Substitutions in a minibinder against an Lrp/AsnC family transcriptional regulator

The binder covers the exposed edge of a β-strand and the face of a neighbouring helix on the target, an Lrp/AsnC family transcriptional regulator from Actinomycetes. All structures and binding outcomes described here come from computational prediction, not from measurement.

Target: MTVQGESSAEARTIHRARPEHRSATPGAALDEIDLRLVELLQANSRAANNALADAVGIAPSTCLQRIRRLRETGVITRFTVDVDRRVLGLGLQALIGVRIRAGARHEMSAFMTALATLPGVVQTFFLGGDEDFLVHVAVRDSDAVRDFVLEHLSSHPAVAGTRTSLVLDHSRTAAALA

Starting binder, 66 residues: MELLIELNVIKNGNIRTAQLYFDEEKDEYYLVAKSSYGDPKDLGISKDKKEMLDKFGDEFVKEIDN

The predicted pose of the binder on its target:
Amino acid sequence: MTVQGESSAEARTIHRARPEHRSATPGAALDEIDLRLVELLQANSRAANNALADAVGIAPSTCLQRIRRLRETGVITRFTVDVDRRVLGLGLQALIGVRIRAGARHEMSAFMTALATLPGVVQTFFLGGDEDFLVHVAVRDSDAVRDFVLEHLSSHPAVAGTRTSLVLDHSRTAAALA
Amino acid sequence: MELLIELNVIKNGNIRTAQLYFDEEKDEYYLVAKSSYGDPKDLGISKDKKEMLDKFGDEFVKEIDN
């Protein structure tokens, strides 16, 4: 039983002097098996552990340990599902660009954190351009978009202005590692 | 003049825009509607911020729903 391709490499003790304090931070070295596991899970997050192990050529217990490590180190951030929001009655989506007054930029982190907790907020982006934030919301109707913009954005003293665009269509790819 | 709030909607190839401006020199708020096929319309001028925010909110919903 031949495992792996470590054959000739291990016959020579060629080593890279590398201090090691690998913490549980993103960016820890991933080998090719790790990357392939991520790719398979991006395509189907409900793939069975035995099927994943077979696909990458490792024992099921090793596969489970690798996936656990990928989660613990933050390479895999979460397992989730995509849902058609129209079925949930949240069929109106908008992207809202927000400009912050120059004197209020100290408040931006706290403001974005508070926004992320509000009902209807799907995601937020901190931007490097003419607008400081982009807020993506999914809500029931036009009254809800108006109320969100006026009550949570335009009324906030740090906000210089907002620009709302309705989302007419959206596409998301499951392309691995891209 | 400072643009405070803007809404853009595209329907049947027509871009409709509602904008709320503030003129610092006159201390006045201006509500404007634009369309791809027509001249911009001035829908209101007032020094009362709350009044103009309410008017903009109504126009905001109208532009989305129509």
């Amino acid at each position: 039983m031949t495992v792996q391709g470590e054959s000739s490499a291990e016959a020579r003790t060629i080593h890279r002097a590398r201090p090691e304090h690998r913490s549980a931070t993103p960016g820890a070295a991933l080998d090719e098996i790790d990357l392939r596991l991520v790719e398979l899970l991006q395509a189907n997050s409900r793939a069975a552990n035995n099927a994943l192990a077979d696909a990458v050529g490792i024992a099921p217990s090793t596969c489970l340990q690798r996936i656990r490590r990928l989660r613990e180190t933050g390479v895999i951030t979460r397992f989730t599902v995509d849902v058609d929001r129209r079925v949930l009655g949240l069929g109106l989506q908008a992207l809202i660009g927000v400009r912050i007054r120059a004197g209020a930029r100290h408040e931006m982190s706290a403001f974005m954190t508070a926004l992320a907790t509000l009902p209807g907020v799907v995601q937020t982006f901190f931007l490097g351009g003419d607008e400081d934030f982009l807020v993506h919301v999914a809500v029931r109707d036009s009254d809800a978009v108006r109320d969100f913009v006026l009550e949570h954005l335009s009324s906030h003293p740090a906000v210089a202005g907002t620009r709302t665009s309705l989302v007419l269509d959206h596409s998301r790819t499951a392309a691995a590692l891209a | 003049m400072e643009l405070l709030i803007e809404l853009n909607v595209i329907k049947n190839g027509n871009i409709r825009t509602a904008q709320l401006y503030f003129d610092e020199e006159k201390d006045e708020y201006y509500l404007v509607a634009k369309s791809s096929y027509g001249d911009p319309k001035d829908l209101g001028i007032s020094k009362d911020k709350k009044e103009m925010l309410d008017k903009f909110g109504d126009e905001f919903v109208k532009e989305i729903d129509n």

The binder's first strand pairs with the target's strand at Thr162 and Thr164, while its helix lies against the target's helix around Ser142 and Arg146. Each mutant is made from, and compared with, the best design so far, initially the starting binder.

E6Q+F60V+V61I alters both elements. Binder Glu6 makes backbone hydrogen bonds with target Thr162 and Thr164 and packs on Arg163. Binder Phe60 contacts target Val145, Arg146 and Thr164, and Val61 contacts Ser142, Asp143 and Arg146. The mutant is far inferior by the score. No reliable binding geometry emerges, and the loss cannot be assigned to one substitution.

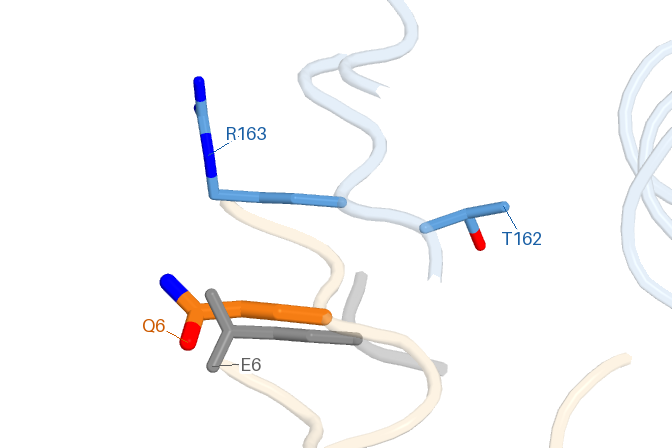
E6Q near target Thr162 and Arg163, with the old side chain gray, the new one orange and target residues blue. The close-ups each come from a single predicted structure, whose polar contacts are dashed; the description keeps to bonds found in a majority of the models.

In L3Q+V9L+I64T, binder Leu3 has a backbone hydrogen bond to target Arg99, Val9 rests on Leu166, and Ile64 meets Leu92, Ser142 and Leu166. Binding is predicted to weaken greatly, with the binder's placement uncertain. A small, polar threonine may cover the two target leucines poorly, although it is not tested alone.

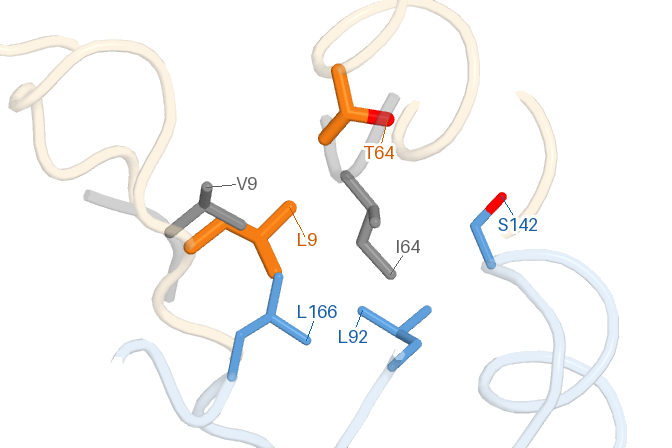
I64T and V9L overlaid on the earlier design's pose, with target Leu92, Ser142 and Leu166.

L3M+I5L+E6R replaces Leu3, Glu6 and the binder's Ile5, which touches target Ser154. By the score it is much inferior, and the model cannot dock it convincingly. One possible cause is repulsion between the new arginine and target Arg163.

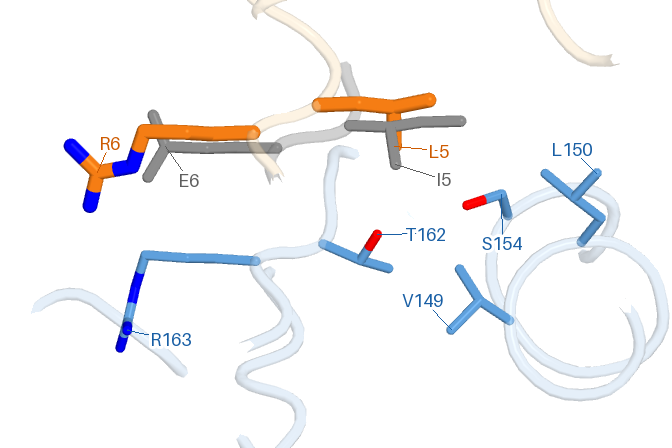
E6R and I5L overlaid on the earlier design's pose, with target Val149, Leu150, Ser154, Thr162 and Arg163.

D65E lengthens a binder side chain that hydrogen-bonds to target Ser142. This is predicted to weaken binding. Glu65 still touches the serine but loses the hydrogen bond, suggesting that the extra methylene carries the carboxylate out of position.

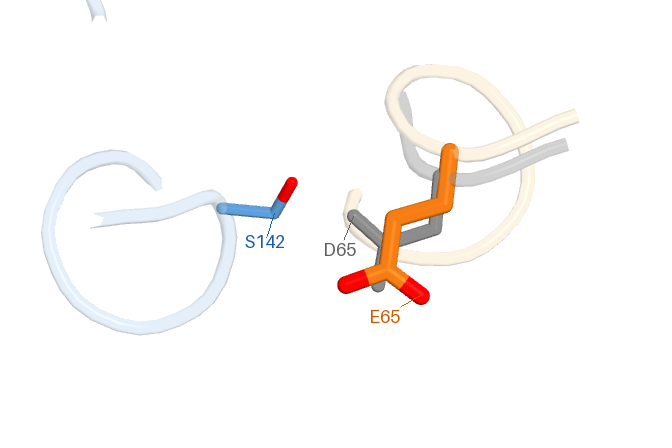
D65E beside target Ser142.

V61E puts an acid in place of the binder valine that sits against target Ser142, Asp143 and Arg146. The mutant proves far inferior by the score and has no dependable pose. Although Arg146 offers an opposite charge, partly burying a carboxylate next to Asp143 probably costs more than it returns.

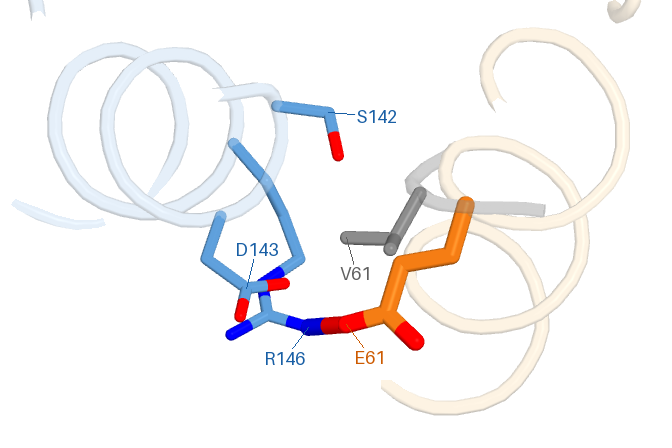
V61E with target Ser142, Asp143 and Arg146.

E6D+V9L+V61M changes the binder residues lying on target Arg163, Leu166 and Asp143, respectively. A large weakening of binding is predicted, and the complex is poorly defined. Aspartate keeps the charge but favours strands less, and the two larger side chains may crowd their sites; these effects cannot be separated.

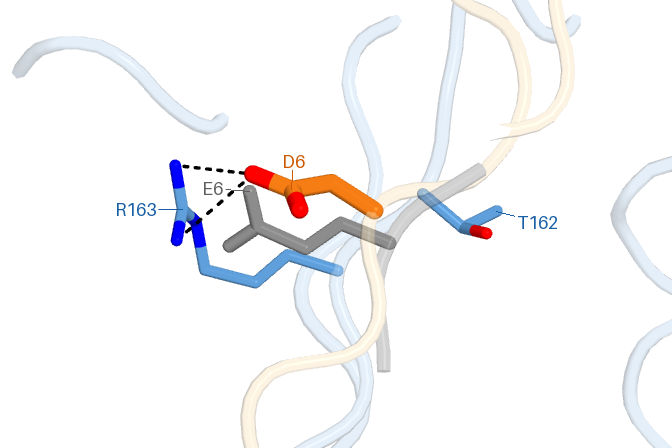
E6D near target Thr162 and Arg163.

I5Y+N8V+G57R replaces binder Ile5, on target Ser154; Asn8, whose backbone pairs with Thr164; and Gly57, which only grazes Arg146 and Leu150. The result is markedly inferior by the score, without a trustworthy pose. Tyrosine may be too large, or the new arginine may repel target Arg146.

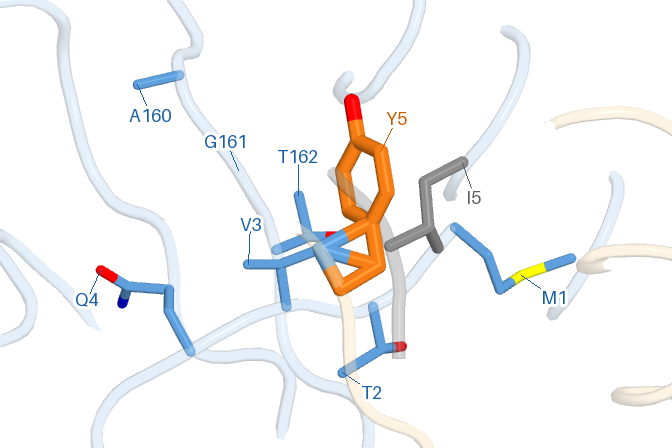
I5Y with target residues Met1 to Gln4 and Ala160 to Thr162.

I5S+E6W+V61H again involves the binder's contacts with target Ser154, Arg163 and the Ser142 region. It is predicted to weaken binding severely, and no settled arrangement is found. Lost hydrophobic packing at binder positions 5 and 61 and lost charge at position 6 are all plausible contributors.

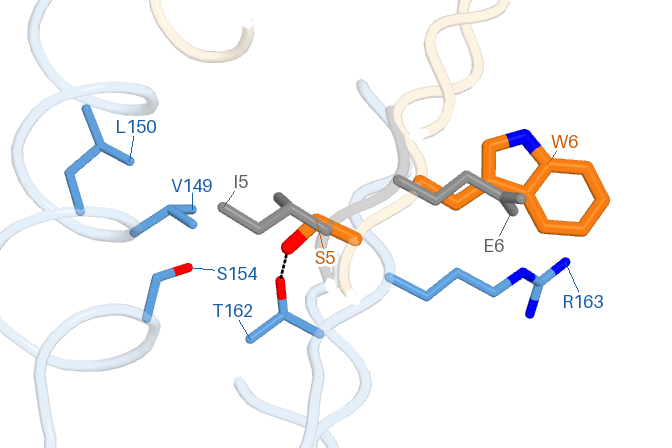
E6W and I5S with target Val149, Leu150, Ser154, Thr162 and Arg163.

G44A+I45V+F60M combines two positions in the binder's fourth strand, neither in steady contact with the target, with Phe60, which lies on target Val145, Arg146 and Thr164. The mutant is superior by the score and becomes the best design so far, with all three substitutions carried forward. Met60 packs on target Arg146 and Val149, binder Ile64 gains Val145, and binder Ile10 reaches Leu168. Flexible methionine may let the helix settle more closely, but the other two substitutions could contribute through the binder's fold.

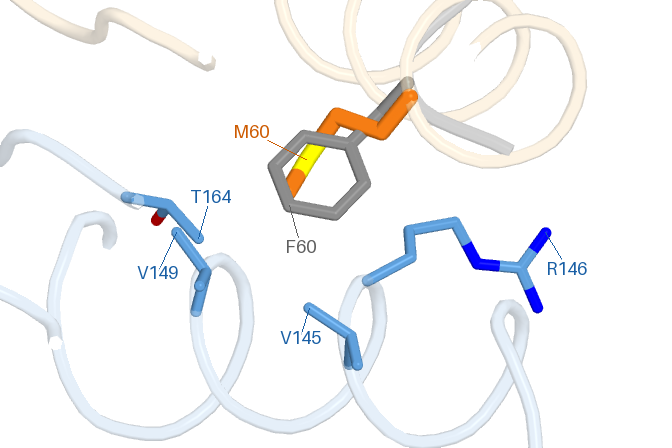
F60M among target Val145, Arg146, Val149 and Thr164.

R16Q removes a charge from the binder's second strand, at a residue with no lasting target contact. Predicted binding is essentially unchanged. Gln16 also stays clear of the target, which probably explains this, and the substitution is not retained.

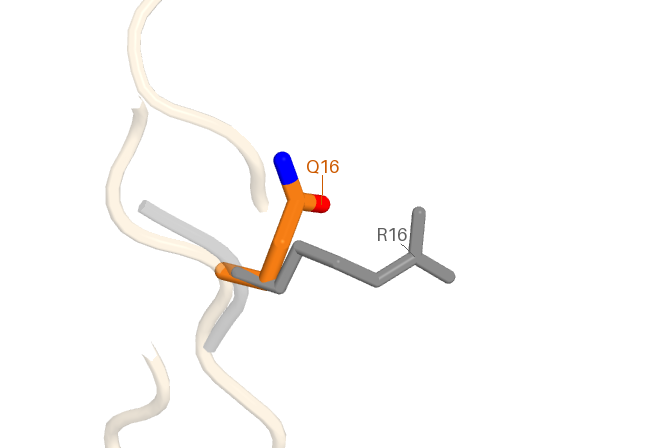
R16Q, with no target residue near enough to draw.

I64L exchanges isomers at a binder position now touching target Leu92, Ser142, Val145 and Leu166. By the score, the mutant is inferior. Leu64 keeps three of these partners but loses Leu92, and a new backbone hydrogen bond between binder Asn8 and target Leu166 does not compensate. Isoleucine's branching apparently fits this hydrophobic patch better.

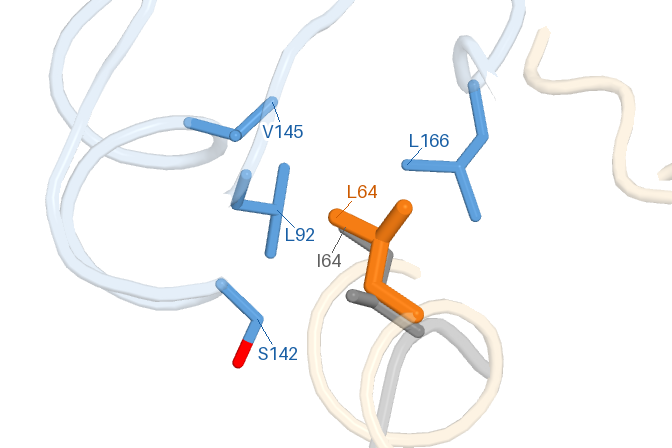
I64L with target Leu92, Ser142, Val145 and Leu166.

I5H places an imidazole where the binder's isoleucine packs on target Ser154. The substitution is predicted to strengthen binding and joins the best design so far. His5 packs on target Ser154, Gly161 and Thr162, and hydrogen-bonds to both the backbone and side chain of Thr162. Elsewhere, binder Leu4 gains a backbone hydrogen bond to target Arg99, Asp58 forms a salt bridge with Arg146, and Met60 reaches Thr164. Histidine seems to suit this polar site by filling space while also hydrogen-bonding, a combination that leucine and serine offer less well and tyrosine only at longer reach.

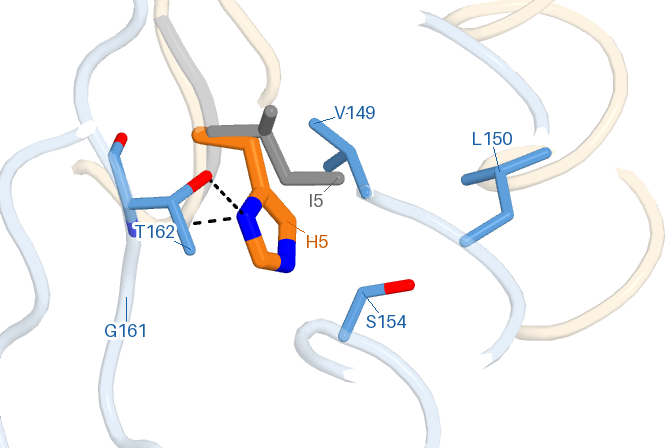
I5H with target Val149, Leu150, Ser154, Gly161 and Thr162.

L3E+L4Q+N8H changes three binder residues that bond through their backbones: Leu3 to target Arg99, Leu4 to Arg99 and Thr162, and Asn8 to Thr164. It is far inferior by the score. Glu3 forms a salt bridge with target Arg101, Gln4 pairs with Ala160 and Thr162, and His8 bonds to the Thr164 backbone and packs on Leu166. However, the Arg99 bonds and the backbone pairing at position 8 disappear. Binder His5 trades packing on Thr162 for a hydrogen bond to Ser154, and binder Lys49 approaches the like-charged Arg101. The new contacts may come at the price of a distorted strand pairing.

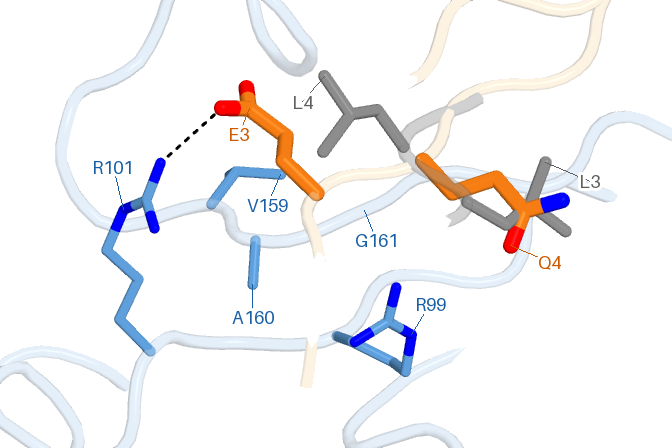
L4Q and L3E with target Arg99, Arg101, Val159, Ala160 and Gly161.

E6I+L53F+D65N replaces binder Glu6, on target Arg163; Leu53, which lightly brushes Leu150 and Ser154; and Asp65, bonded to Ser142. Binding is predicted to weaken sharply. Yet Ile6 keeps the backbone pairing and Arg163 packing, Phe53 packs on Ser154, and Asn65 retains the hydrogen bond. The contacts do not explain the loss, though removing two acids opposite an arginine-rich surface may matter.

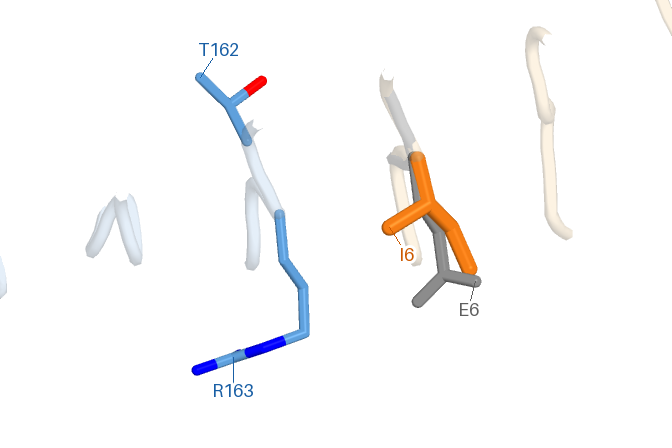
E6I near target Thr162 and Arg163.

K55A shortens a lysine on the binder's helix that makes no stable contact with the target. The mutant is level with the best design so far by the score and is not carried forward. Ala55 makes no such contact either.

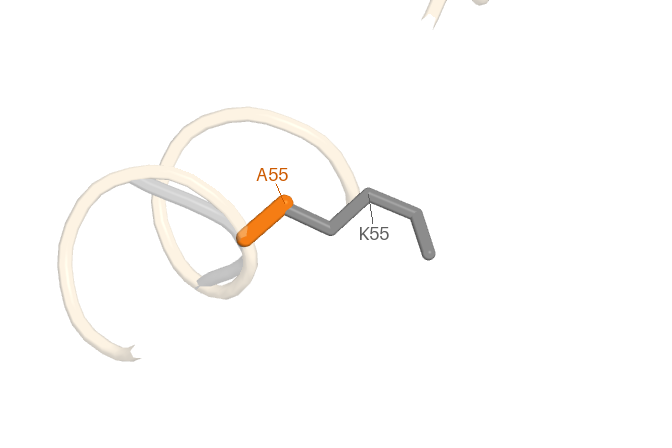
K55A, with no target residue within drawing range.

E25D+V32T+E63I alters a loop, the third strand and the helix of the binder, all at positions without persistent target contacts. Little change in binding is predicted. The new residues likewise remain off the interface, and none is kept.

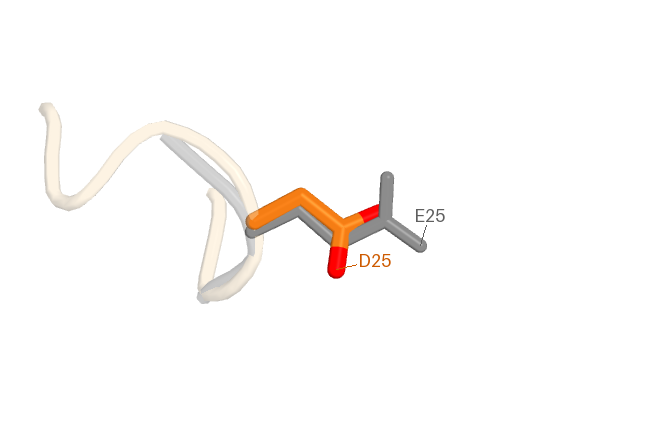
E25D, with no target residue close enough to show.

The best design overall is I5H+G44A+I45V+F60M, which is far superior to the starting binder by the score and has a confidently predicted interface.

Final binder: MELLHELNVIKNGNIRTAQLYFDEEKDEYYLVAKSSYGDPKDLAVSKDKKEMLDKFGDEMVKEIDN

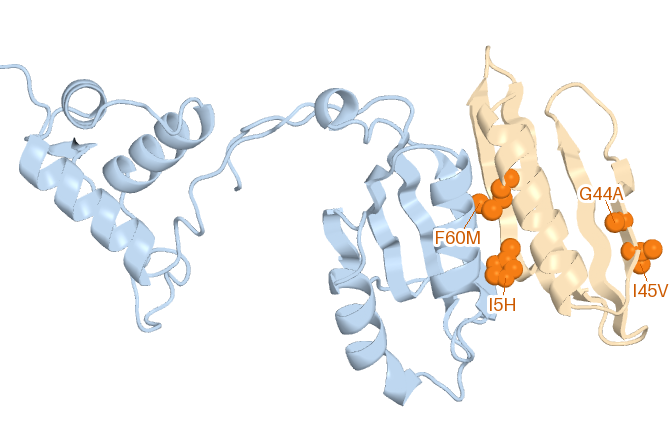
The final complex, with the target pale blue, the binder pale orange and side chains that differ from the start as orange spheres.

The predictions favour a binder strand that pairs with target Thr162 and Thr164 through positions 4, 6 and 8, bonds to Arg99 through the backbone at positions 3 and 4, and lays hydrophobic residues at 9 and 10 on Leu166 and Leu168. Position 5 is best served by histidine, which both packs and hydrogen-bonds at target Thr162. Glutamate is the safest choice at position 6, beside Arg163, although its replacements all come with other substitutions.

On the binder's helix, the predictions favour a small hydrophobic valine at 61, isoleucine at 64 to reach target Leu92, and a short aspartate at 65 for Ser142. Methionine at 60, against Val149 and Thr164, and Asp58, paired with Arg146, belong to the best arrangement, though neither is tested alone. Glutamate at 61 or 65 and leucine at 64 are best avoided, as, more tentatively, are positive charges near the target's arginines. The substitutions tried at binder positions 16, 25, 32, 55 and 63, away from the interface, make little predicted difference.